Engineer: An isoleucine sits in a glycine-rich loop of our target, a bacterial zinc-binding protein, right where an antibody Fv is modelled to meet it.

The target sequence is: MSECCGGGKTKVVYACSGSADVGEISDKTARALSKSGFAKMTCLAGVGADLSGFVESAKGADENIVIDGCPVACARKILEHAGVTPKSYILTEMGLIKGQTPVTEEVVQVVTRLIKGAKTCCDGDNSGARGCCCG

The starting Fv is: VH: EVQLVESGGGLVQPGGSLRLSCAASGFDIYSESIHWVRQAPGKGLEWVARIMELFGLTNYADSVKGRFTISADTSKNTAYLQMNSLRAEDTAVYYCARFNTRRGRYSFDYWGQGTLVTVSS VL: DIQMTQSPSSLSASVGDRVTITCRASQDIYFFLAWYQQKPGKAPKLLIYSASSLQSGVPSRFSGSGSGTDFTLTISSLQPEDFATYYCQQVDDFPFTFGQGTKVEIK

In silico complex, binder last:
């Protein structure tokens, strides 16, 4: 096992777990990321309720990952309200359609892999963007 | 440049079958949402089917469920619409289109030229 | 299915006119609304996405507005090349559905 892996960063993940299929997928994806050791899943509601322990934990993390099912982006907005700029993933921007996406392990694992391998820039639908890290 | 080119349209009798092709260039269909949209002569637009190969997802309009099958061959960068048990009301120009969801765009940003399917006795 | 009701079904206008086309959804579709232009014998062309965002390469005389159930496409000063049929489309849920179209004709 390599000692030089990037395990020194504190990564925290939050999901907006609505009743819709994409909300369930966001929750299951956050749990999969946590179980794999990629990030530590914590309570979004605690940050939303302005509870100091959760807010300070968000502020202290090296990276905050939020997963939202749709562009309302409740998880992103909660972190931003607390003064934290998260890495935001919106499942409908990744090609899923609310109300029409089976909540399966296969779908969750694809989302999980995309987040683990994600670049921090655009996905390439703007061919003239040379400033992106997708290279 | 992004292009979509349909082929395979023609005249077919009711109850017959036809397979449409949508050849894509300038992007990889594996990670894109590829759709078929049809337009009966003198009528509006009707969504038909979708494939999102990356997720293994397909969706169909109720009017074609059980008769049409959308598929993709990513090695040829081509999507297909297999149309079985064709009816007169399936007569239309069939477009393939790319549905862009990136950066909140949620729209069909590229369309093929269309291919005409005529179902007639 | 989400029904999209577009109005008017046709209109006649002169070059330079301000044109307004409306589109109403049978349920809340938030901002999941696109507008397309289609000329005879051609594929639709994207004008507006997400209710109000102008697609790259589309002239600024086109604008979209609205959210929820009521949406509007406006052409601020109609040009000769704008005589076409216009469609709204909801993209909130499958099946994606289009309005019936609005034919804009020269007066």
């Amino acid at each position: 096992m390599s000692e030089c892996c990037g395990g020194g960063k504190t990564k925290v993940v939050y999901a907006c777990s609505g009743s819709a299929d994409v909300g369930e997928i966001s929750d299951k994806t956050a749990r999969a990321l946590s179980k794999s050791g990629f990030a530590k899943m914590t309570c979004l509601a605690g940050v939303g309720a302005d509870l100091s322990g959760f807010v300070e934990s968000a502020k202290g993390a090296d990276e905050n990952i939020v997963i939202d099912g749709c562009p309302v982006a409740c998880a992103r907005k909660i972190l931003e309200h607390a003064g934290v700029t998260p890495k935001s993933y919106i499942l409908t921007e990744m090609g899923l359609i609310k109300g029409q996406t089976p909540v399966t392990e296969e779908v969750v694992q694809v989302v999980t892999r995309l987040i683990k391998g994600a670049k921090t820039c655009c996905d390439g639908d703007n061919s003239g963007a040379r400033g992106c890290c997708c290279g | 440049e992004v292009q979509l080119v349909e082929s395979g349209g023609g005249l077919v009798q009711p109850g017959g079958s036809l397979r449409l092709s949508c050849a894509a260039s300038g992007f990889d269909i594996y990670s894109e949402s590829i759709h078929w949209v049809r337009q009966a002569p003198g009528k509006g637009l009707e969504w038909v089917a979708r494939i999102m190969e990356l997720f293994g997802l397909t969706n169909y309009a109720d009017s074609v469920k059980g008769r049409f099958t959308i598929s993709a061959d990513t090695s040829k960068n081509t999507a297909y619409l297999q149309m079985n048990s064709l009816r007169a009301e399936d007569t239309a120009v069939y477009y393939c289109a790319r549905f862009n969801t990136r950066r909140g765009r949620y729209s069909f940003d590229y369309w093929g030229q269309g291919t005409l399917v005529t179902v007639s006795s | 299915d989400i029904q999209m009701t577009q109005s008017p079904s046709s209109l006649s206008a002169s070059v330079g006119d301000r044109v307004t086309i409306t589109c109403r959804a049978s349920q809340d579709i938030y901002f999941f609304l696109a507008w397309y232009q289609q000329k005879p014998g051609k594929a639709p062309k994207l004008l507006i996405y997400s209710a109000s965002s102008l697609q790259s390469g589309v002239p600024s005389r086109f604008s979209g507005s609205g959210s929820g159930t009521d949406f509007t496409l406006t052409i601020s000063s109609l040009q000769p090349e704008d005589f076409a049929t216009y469609y709204c489309q909801q993209v909130d849920d499958f099946p994606f559905t289009f309005g019936q179209g609005t034919k804009v004709e020269i007066k």

How do they fit together?

Analyst: However plausible they look, these structures and binding effects are all computed, not measured. Antibody residues carry HC or LC for heavy or light chain, numbered sequentially along each; all others belong to the target.

That isoleucine, Ile97, lies against LC Phe94. Along the same loop, HC Arg50 hydrogen-bonds to the Gly95 backbone, and LC Asp93 to Gln100. HC Leu54, HC Phe55 and HC Leu57 cover a hydrophobic patch of Leu96, Pro102 and the helical Val107, Val110 and Val111. HC Tyr106, LC Phe31 and LC Phe32 gather around Pro71.

Engineer: Each variant is compared with its parent, the best design so far. What happens with HC Gly104Ile and LC Asp92Phe?

Analyst: The glycine only grazes Glu93, and the aspartate brushes Ile97 and Lys98. This variant is predicted to bind more weakly, so the parent stays. The isoleucine gains nothing, and the phenylalanine finds no lasting partner. Both apparently add hydrophobic bulk without burying it against the target.

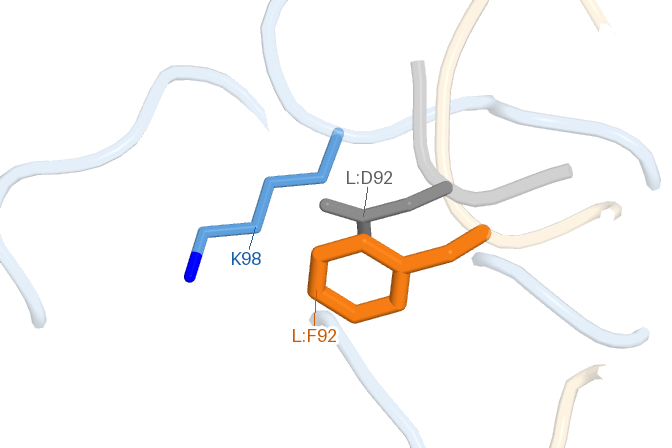
LC Asp92Phe near Lys98, with the old side chain gray, the new one orange and target residues blue. Each close-up shows one of several predicted models, with close polar atoms joined by dashes; the description keeps to bonds found in a majority of the models.

Engineer: What about LC Asp93Met?

Analyst: It replaces the aspartate that hydrogen-bonds to Gln100. Predicted binding is stronger, and this becomes the parent. The methionine rests against Lys98, while HC Asn59 gains a hydrogen bond to the Gln100 backbone and HC Phe99 meets Ile97. Lysine has a long hydrocarbon stem beneath its charge, which probably suits a flexible, nonpolar neighbour.

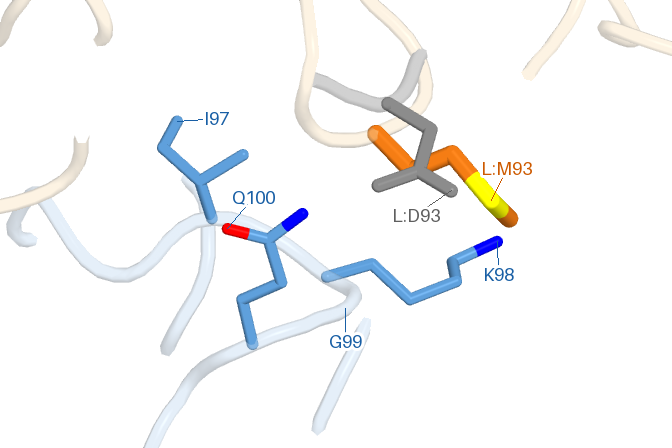
LC Asp93Met beside the target loop from Ile97 to Gln100.

Engineer: And HC Leu54Phe with HC Tyr106Phe?

Analyst: The leucine touches Val110; the tyrosine lies on Pro71 and Thr92 and hydrogen-bonds to the latter. Predicted binding is far weaker, and both are dropped. The new rings add contacts with Leu114 and Glu93 respectively, but the Thr92 bond disappears and HC Phe55 loses Val107. The missing hydroxyl or crowding at the helix could each be responsible.

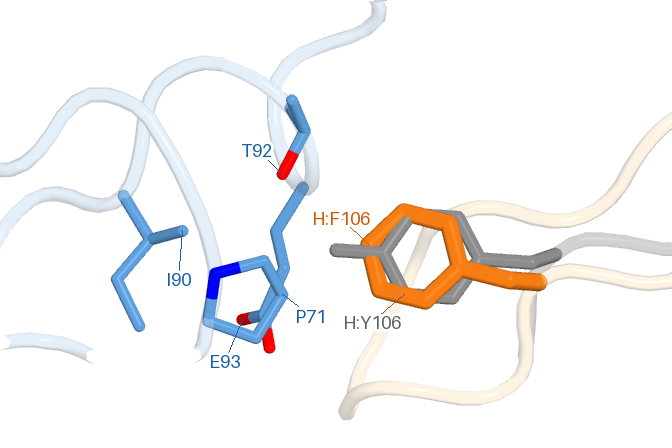
HC Tyr106Phe with target Pro71, Ile90, Thr92 and Glu93.

Engineer: How do HC Leu54Glu and LC Phe94Leu fare?

Analyst: That leucine sits on Val110, and the phenylalanine on Ile97 and Gln100. Predicted binding is about the same, leaving the parent in place. The glutamate touches Leu114 and forms a salt bridge with Arg130, though HC Arg102 also lies near that positive charge, perhaps offsetting the benefit. LC Leu94 keeps both partners and adds a backbone hydrogen bond with Lys98.

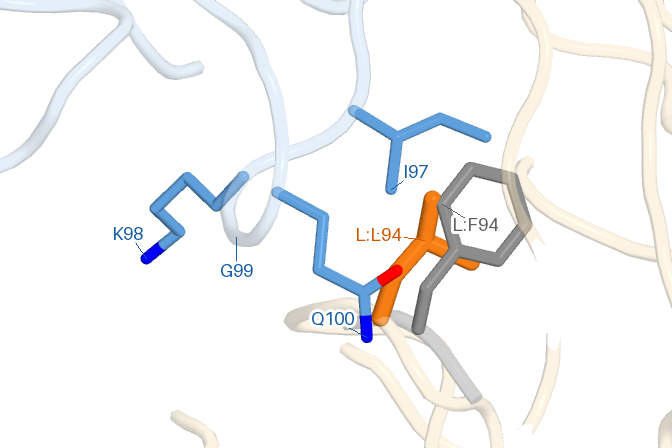
LC Phe94Leu beside target Ile97, Lys98, Gly99 and Gln100.

Engineer: What does HC Asp28Ser do?

Analyst: The aspartate has no consistent contact with the target. The variant is predicted to bind much like the parent and isn't kept. Serine makes no lasting contact either, which likely explains the indifference.

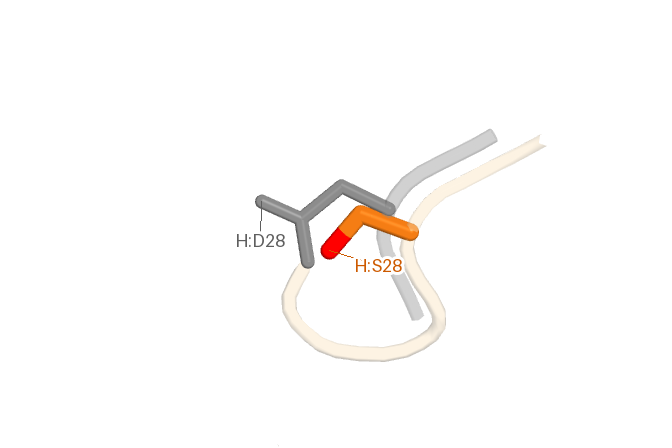
HC Asp28Ser, with no target residue near enough to draw.

Engineer: Suppose we combine HC Tyr106Val and LC Phe94Tyr.

Analyst: The original tyrosine engages Pro71 and Thr92, and the phenylalanine Ile97 and Gln100. The pair is predicted to bind far more weakly and is set aside. No reliable bound arrangement emerges, so new contacts are unknown. Valine lacks the reach and hydroxyl of tyrosine, a plausible cause, but the LC substitution may contribute.

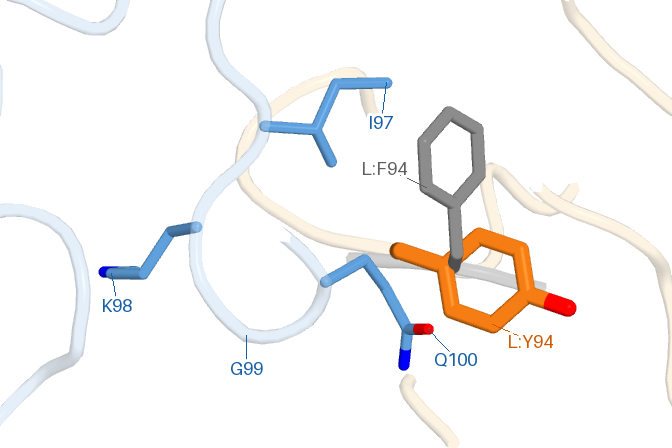
LC Phe94Tyr with the target stretch from Ile97 to Gln100.

Engineer: What about HC Ser33Asn and HC Met52His?

Analyst: The serine has no stable partner, and the methionine just skims Met94 and Gly95. This variant is predicted to bind more tightly, and both substitutions carry forward. The asparagine hydrogen-bonds to the Gly95 backbone, and the histidine lies against the same residue. Glycine leaves its backbone accessible, so an amide and a flat ring probably fit well there, though their shares can't be separated.

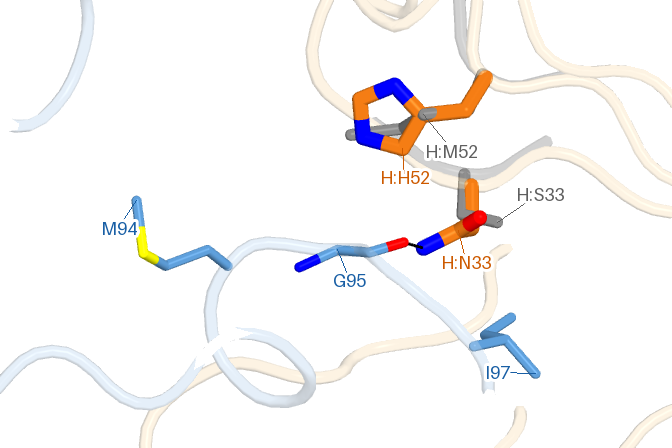
HC Met52His and HC Ser33Asn near target Met94, Gly95 and Ile97.

Engineer: And LC Phe94Leu by itself?

Analyst: In this parent, the phenylalanine contacts Ile97 and pairs its backbone with that of Lys98. Predicted binding hardly moves, so the parent stands. Leucine preserves both interactions and touches Gln100, with contacts gained and lost elsewhere. An aromatic ring seems dispensable here.

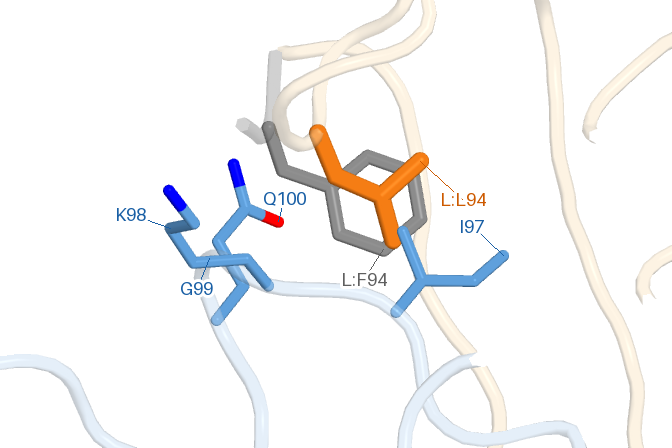
LC Phe94Leu alongside target residues Ile97 through Gln100.

Engineer: How does HC Asp28Ser behave in this parent?

Analyst: The aspartate still lacks a steady partner. Predicted binding is again essentially unchanged, and the substitution is left out. The serine doesn't engage the target either, suggesting this charge matters little.

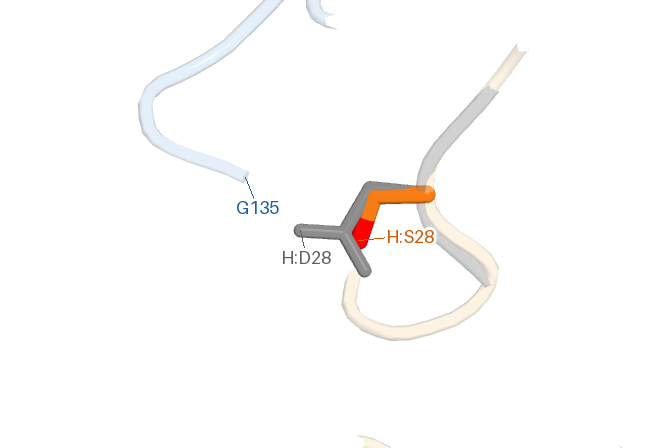
HC Asp28Ser with target Gly135, the parent overlaid on the variant's pose.

Engineer: Take HC Leu57Ile, HC Arg103Ala, LC Phe32Tyr and LC Asp92Pro together.

Analyst: The leucine spans Pro102 and Val107, the arginine grazes Glu93, and the phenylalanine meets Pro71. The aspartate now forms a salt bridge with Lys98. Predicted binding is much weaker, so none is retained. The isoleucine loses Val107 and the proline gives up the salt bridge, while the other two contacts persist. HC Phe99 also leaves Ile97, and HC Thr101 leaves Gly95. Proline may distort its loop, but the cost could be shared.

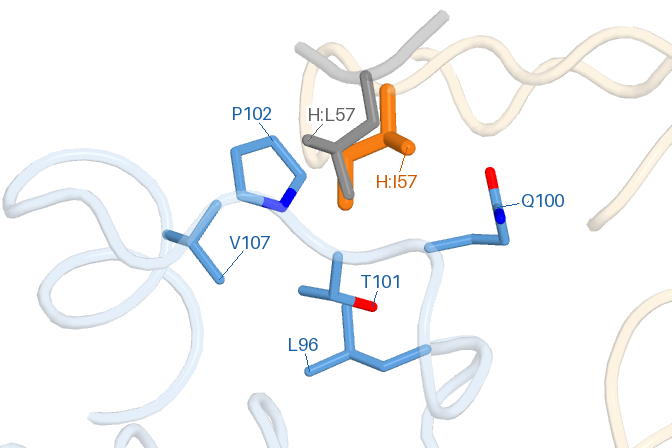
HC Leu57Ile among target Leu96, Pro102 and Val107.

Engineer: What of HC His52Ser, HC Arg103Tyr, LC Asp92Arg and LC Phe96Val?

Analyst: In that order, the parent's residues rest on Gly95, brush Glu93, pair with Lys98 and touch Ile97. The variant is predicted to bind much more weakly and is discarded. The tyrosine remains marginal, and the other three lose steady contact. The smaller side chains probably leave gaps along the loop, while arginine offers Lys98 a like charge.

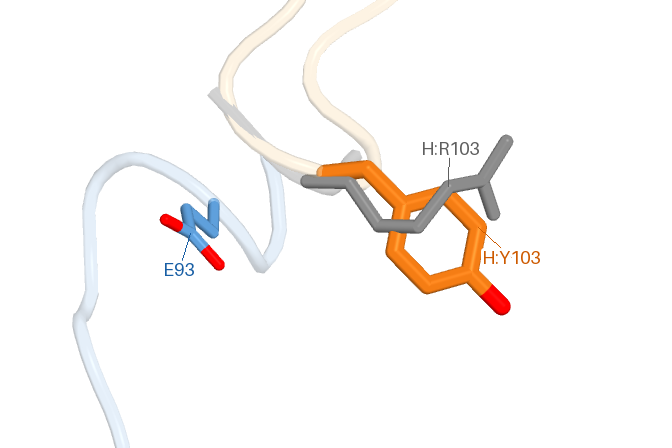
HC Arg103Tyr near target Glu93.

Engineer: And HC Phe99Tyr?

Analyst: The phenylalanine leans on Ile97. Predicted binding is comparable, and the parent remains. Tyrosine holds the same contact, presumably through the shared ring. LC Phe94 gains Gly99 and Gln100 while HC Thr101 loses Gly95, which may balance out.

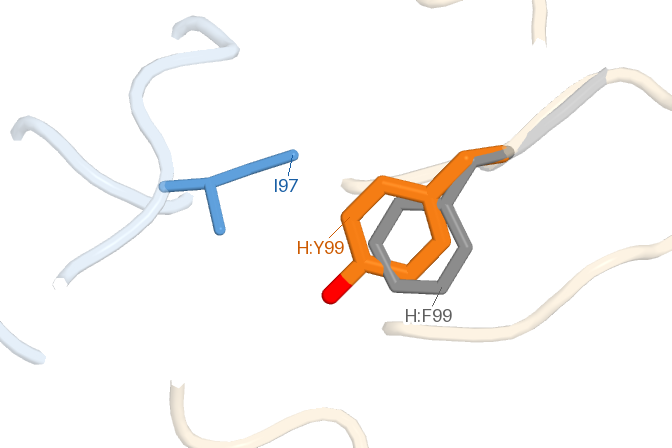
HC Phe99Tyr beside target Ile97, the parent overlaid on the variant's pose.

Engineer: How about HC Thr101Ser, HC Arg103Gly, LC Phe32Leu and LC Phe94Leu?

Analyst: The threonine touches Glu93 and Gly95 and hydrogen-bonds to their backbones, while the arginine skims Glu93. LC Phe32 meets Pro71, and LC Phe94 meets Ile97 and the Lys98 backbone. Together the substitutions give stronger predicted binding, and all four enter the parent.

The serine bonds to the Thr92 backbone instead, the glycine stays peripheral, and both leucines preserve their predecessors' contacts. HC Arg50 gains Ile97, HC Tyr106 gains Glu93, and LC Tyr30 reaches Val72. Smaller residues may let the loops settle closer. LC Phe94Leu alone is neutral, so the gain likely needs at least one of the others.

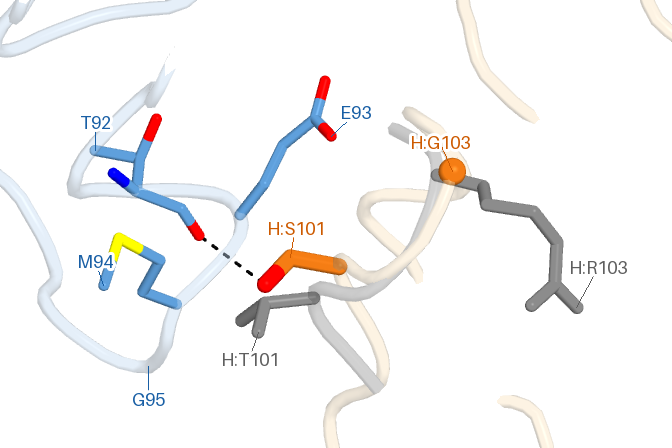
HC Thr101Ser and HC Arg103Gly along target Thr92 to Gly95.

Engineer: What follows from HC Asn33Val and LC Pro95Leu?

Analyst: The asparagine bonds to the Gly95 backbone, and the proline only brushes Gln100. Predicted binding is weaker, so neither stays. Valine's side chain cannot make that bond, and the leucine finds no stable contact. Despite gains elsewhere, HC Phe99 loses Ile97 and LC Leu94 loses its Lys98 bond. Both the amide and proline's rigidity may matter.

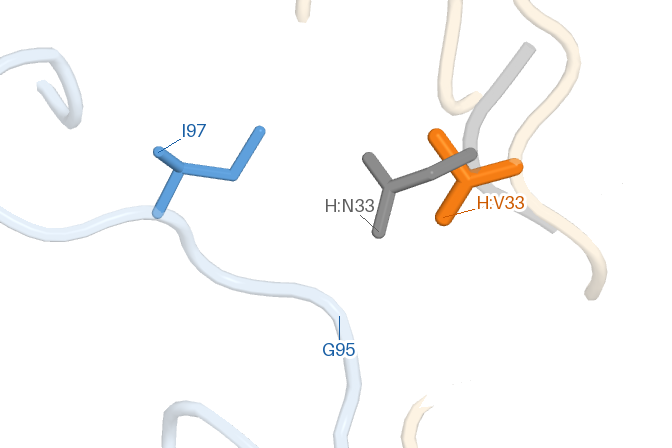
HC Asn33Val near target Gly95 and Ile97.

Engineer: Consider HC Phe55Gln, HC Phe99Met, LC Phe31Tyr and LC Pro95Leu.

Analyst: HC Phe55 covers Gly95, Leu96, Val107, Val110 and Val111. The other phenylalanines meet Ile97 and Pro71 respectively, and the proline grazes Gln100. This combination is predicted to bind far more weakly and isn't adopted. Its placement is too uncertain to read contacts from. Polar glutamine would suit the valine patch poorly, although nothing isolates that effect.

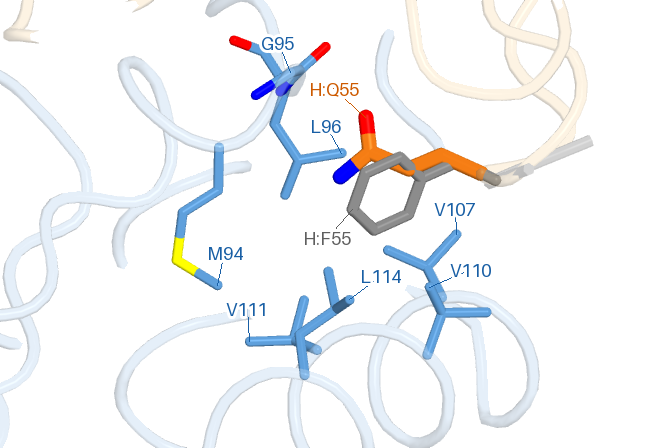
HC Phe55Gln with target Leu96, Val107, Val110 and Val111, the variant overlaid on the parent's pose.

Engineer: And HC Asn33Trp, HC Phe55Met, HC Gly104Arg and HC Tyr106Phe?

Analyst: The asparagine bonds to Gly95, the phenylalanine covers the valine patch, and the glycine skims Glu93. The tyrosine lies across Pro71, Thr92 and Glu93, bonding to Thr92. Predicted binding is far weaker, and the parent holds. There is no trustworthy pose to explain why. Tryptophan may crowd Gly95, and every variant lacking the HC Tyr106 hydroxyl fares badly, though always alongside other substitutions.

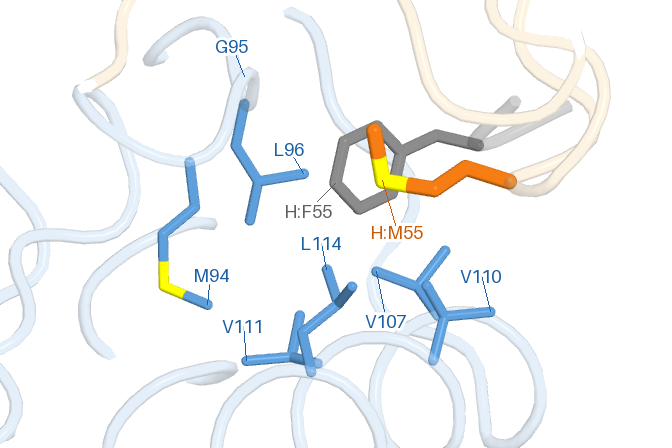
HC Phe55Met with target Gly95, Leu96, Val107, Val110 and Val111.

Engineer: Which design comes out best?

Analyst: The one carrying HC Ser33Asn, HC Met52His, HC Thr101Ser, HC Arg103Gly, LC Phe32Leu, LC Asp93Met and LC Phe94Leu. It is predicted to bind far more tightly than the starting Fv, with a confidently modelled interface.

Its sequence is: VH: EVQLVESGGGLVQPGGSLRLSCAASGFDIYSENIHWVRQAPGKGLEWVARIHELFGLTNYADSVKGRFTISADTSKNTAYLQMNSLRAEDTAVYYCARFNSRGGRYSFDYWGQGTLVTVSS VL: DIQMTQSPSSLSASVGDRVTITCRASQDIYFLLAWYQQKPGKAPKLLIYSASSLQSGVPSRFSGSGSGTDFTLTISSLQPEDFATYYCQQVDMLPFTFGQGTKVEIK

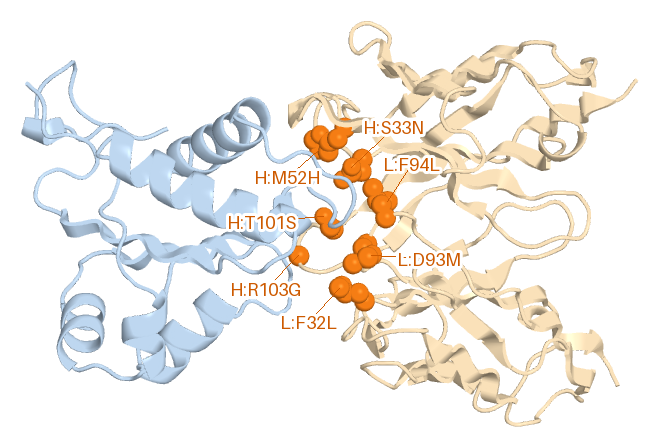
The final complex, with the target pale blue, the antibody pale orange and substituted side chains as orange spheres.

Engineer: So what does this target want from a binder?

Analyst: The predictions favor polar partners for the loop's backbone and nonpolar cover for nearby side chains. HC Asn33 and HC Arg50 bond to Gly95, with the HC His52 ring alongside, while HC Ser101 and HC Asn59 bond to Thr92 and Gln100. Ile97 takes hydrophobic neighbours in HC Phe99, LC Leu94 and LC Phe96, tolerating tyrosine at the first and phenylalanine at the second. Lys98 suits nonpolar LC Met93 together with acidic LC Asp92.

On the flanks, they favor HC Phe55 and the neighbouring leucines on the valine patch, and HC Tyr106, LC Phe31 and LC Leu32 around Pro71, with the tyrosine's hydroxyl available to Thr92.

They argue against replacing HC Phe55 or HC Tyr106, removing the acid of LC Asp92, making HC Asn33 hydrophobic, or shrinking HC His52 and LC Phe96. Those warnings all come from combined substitutions, so each is an inference about its position.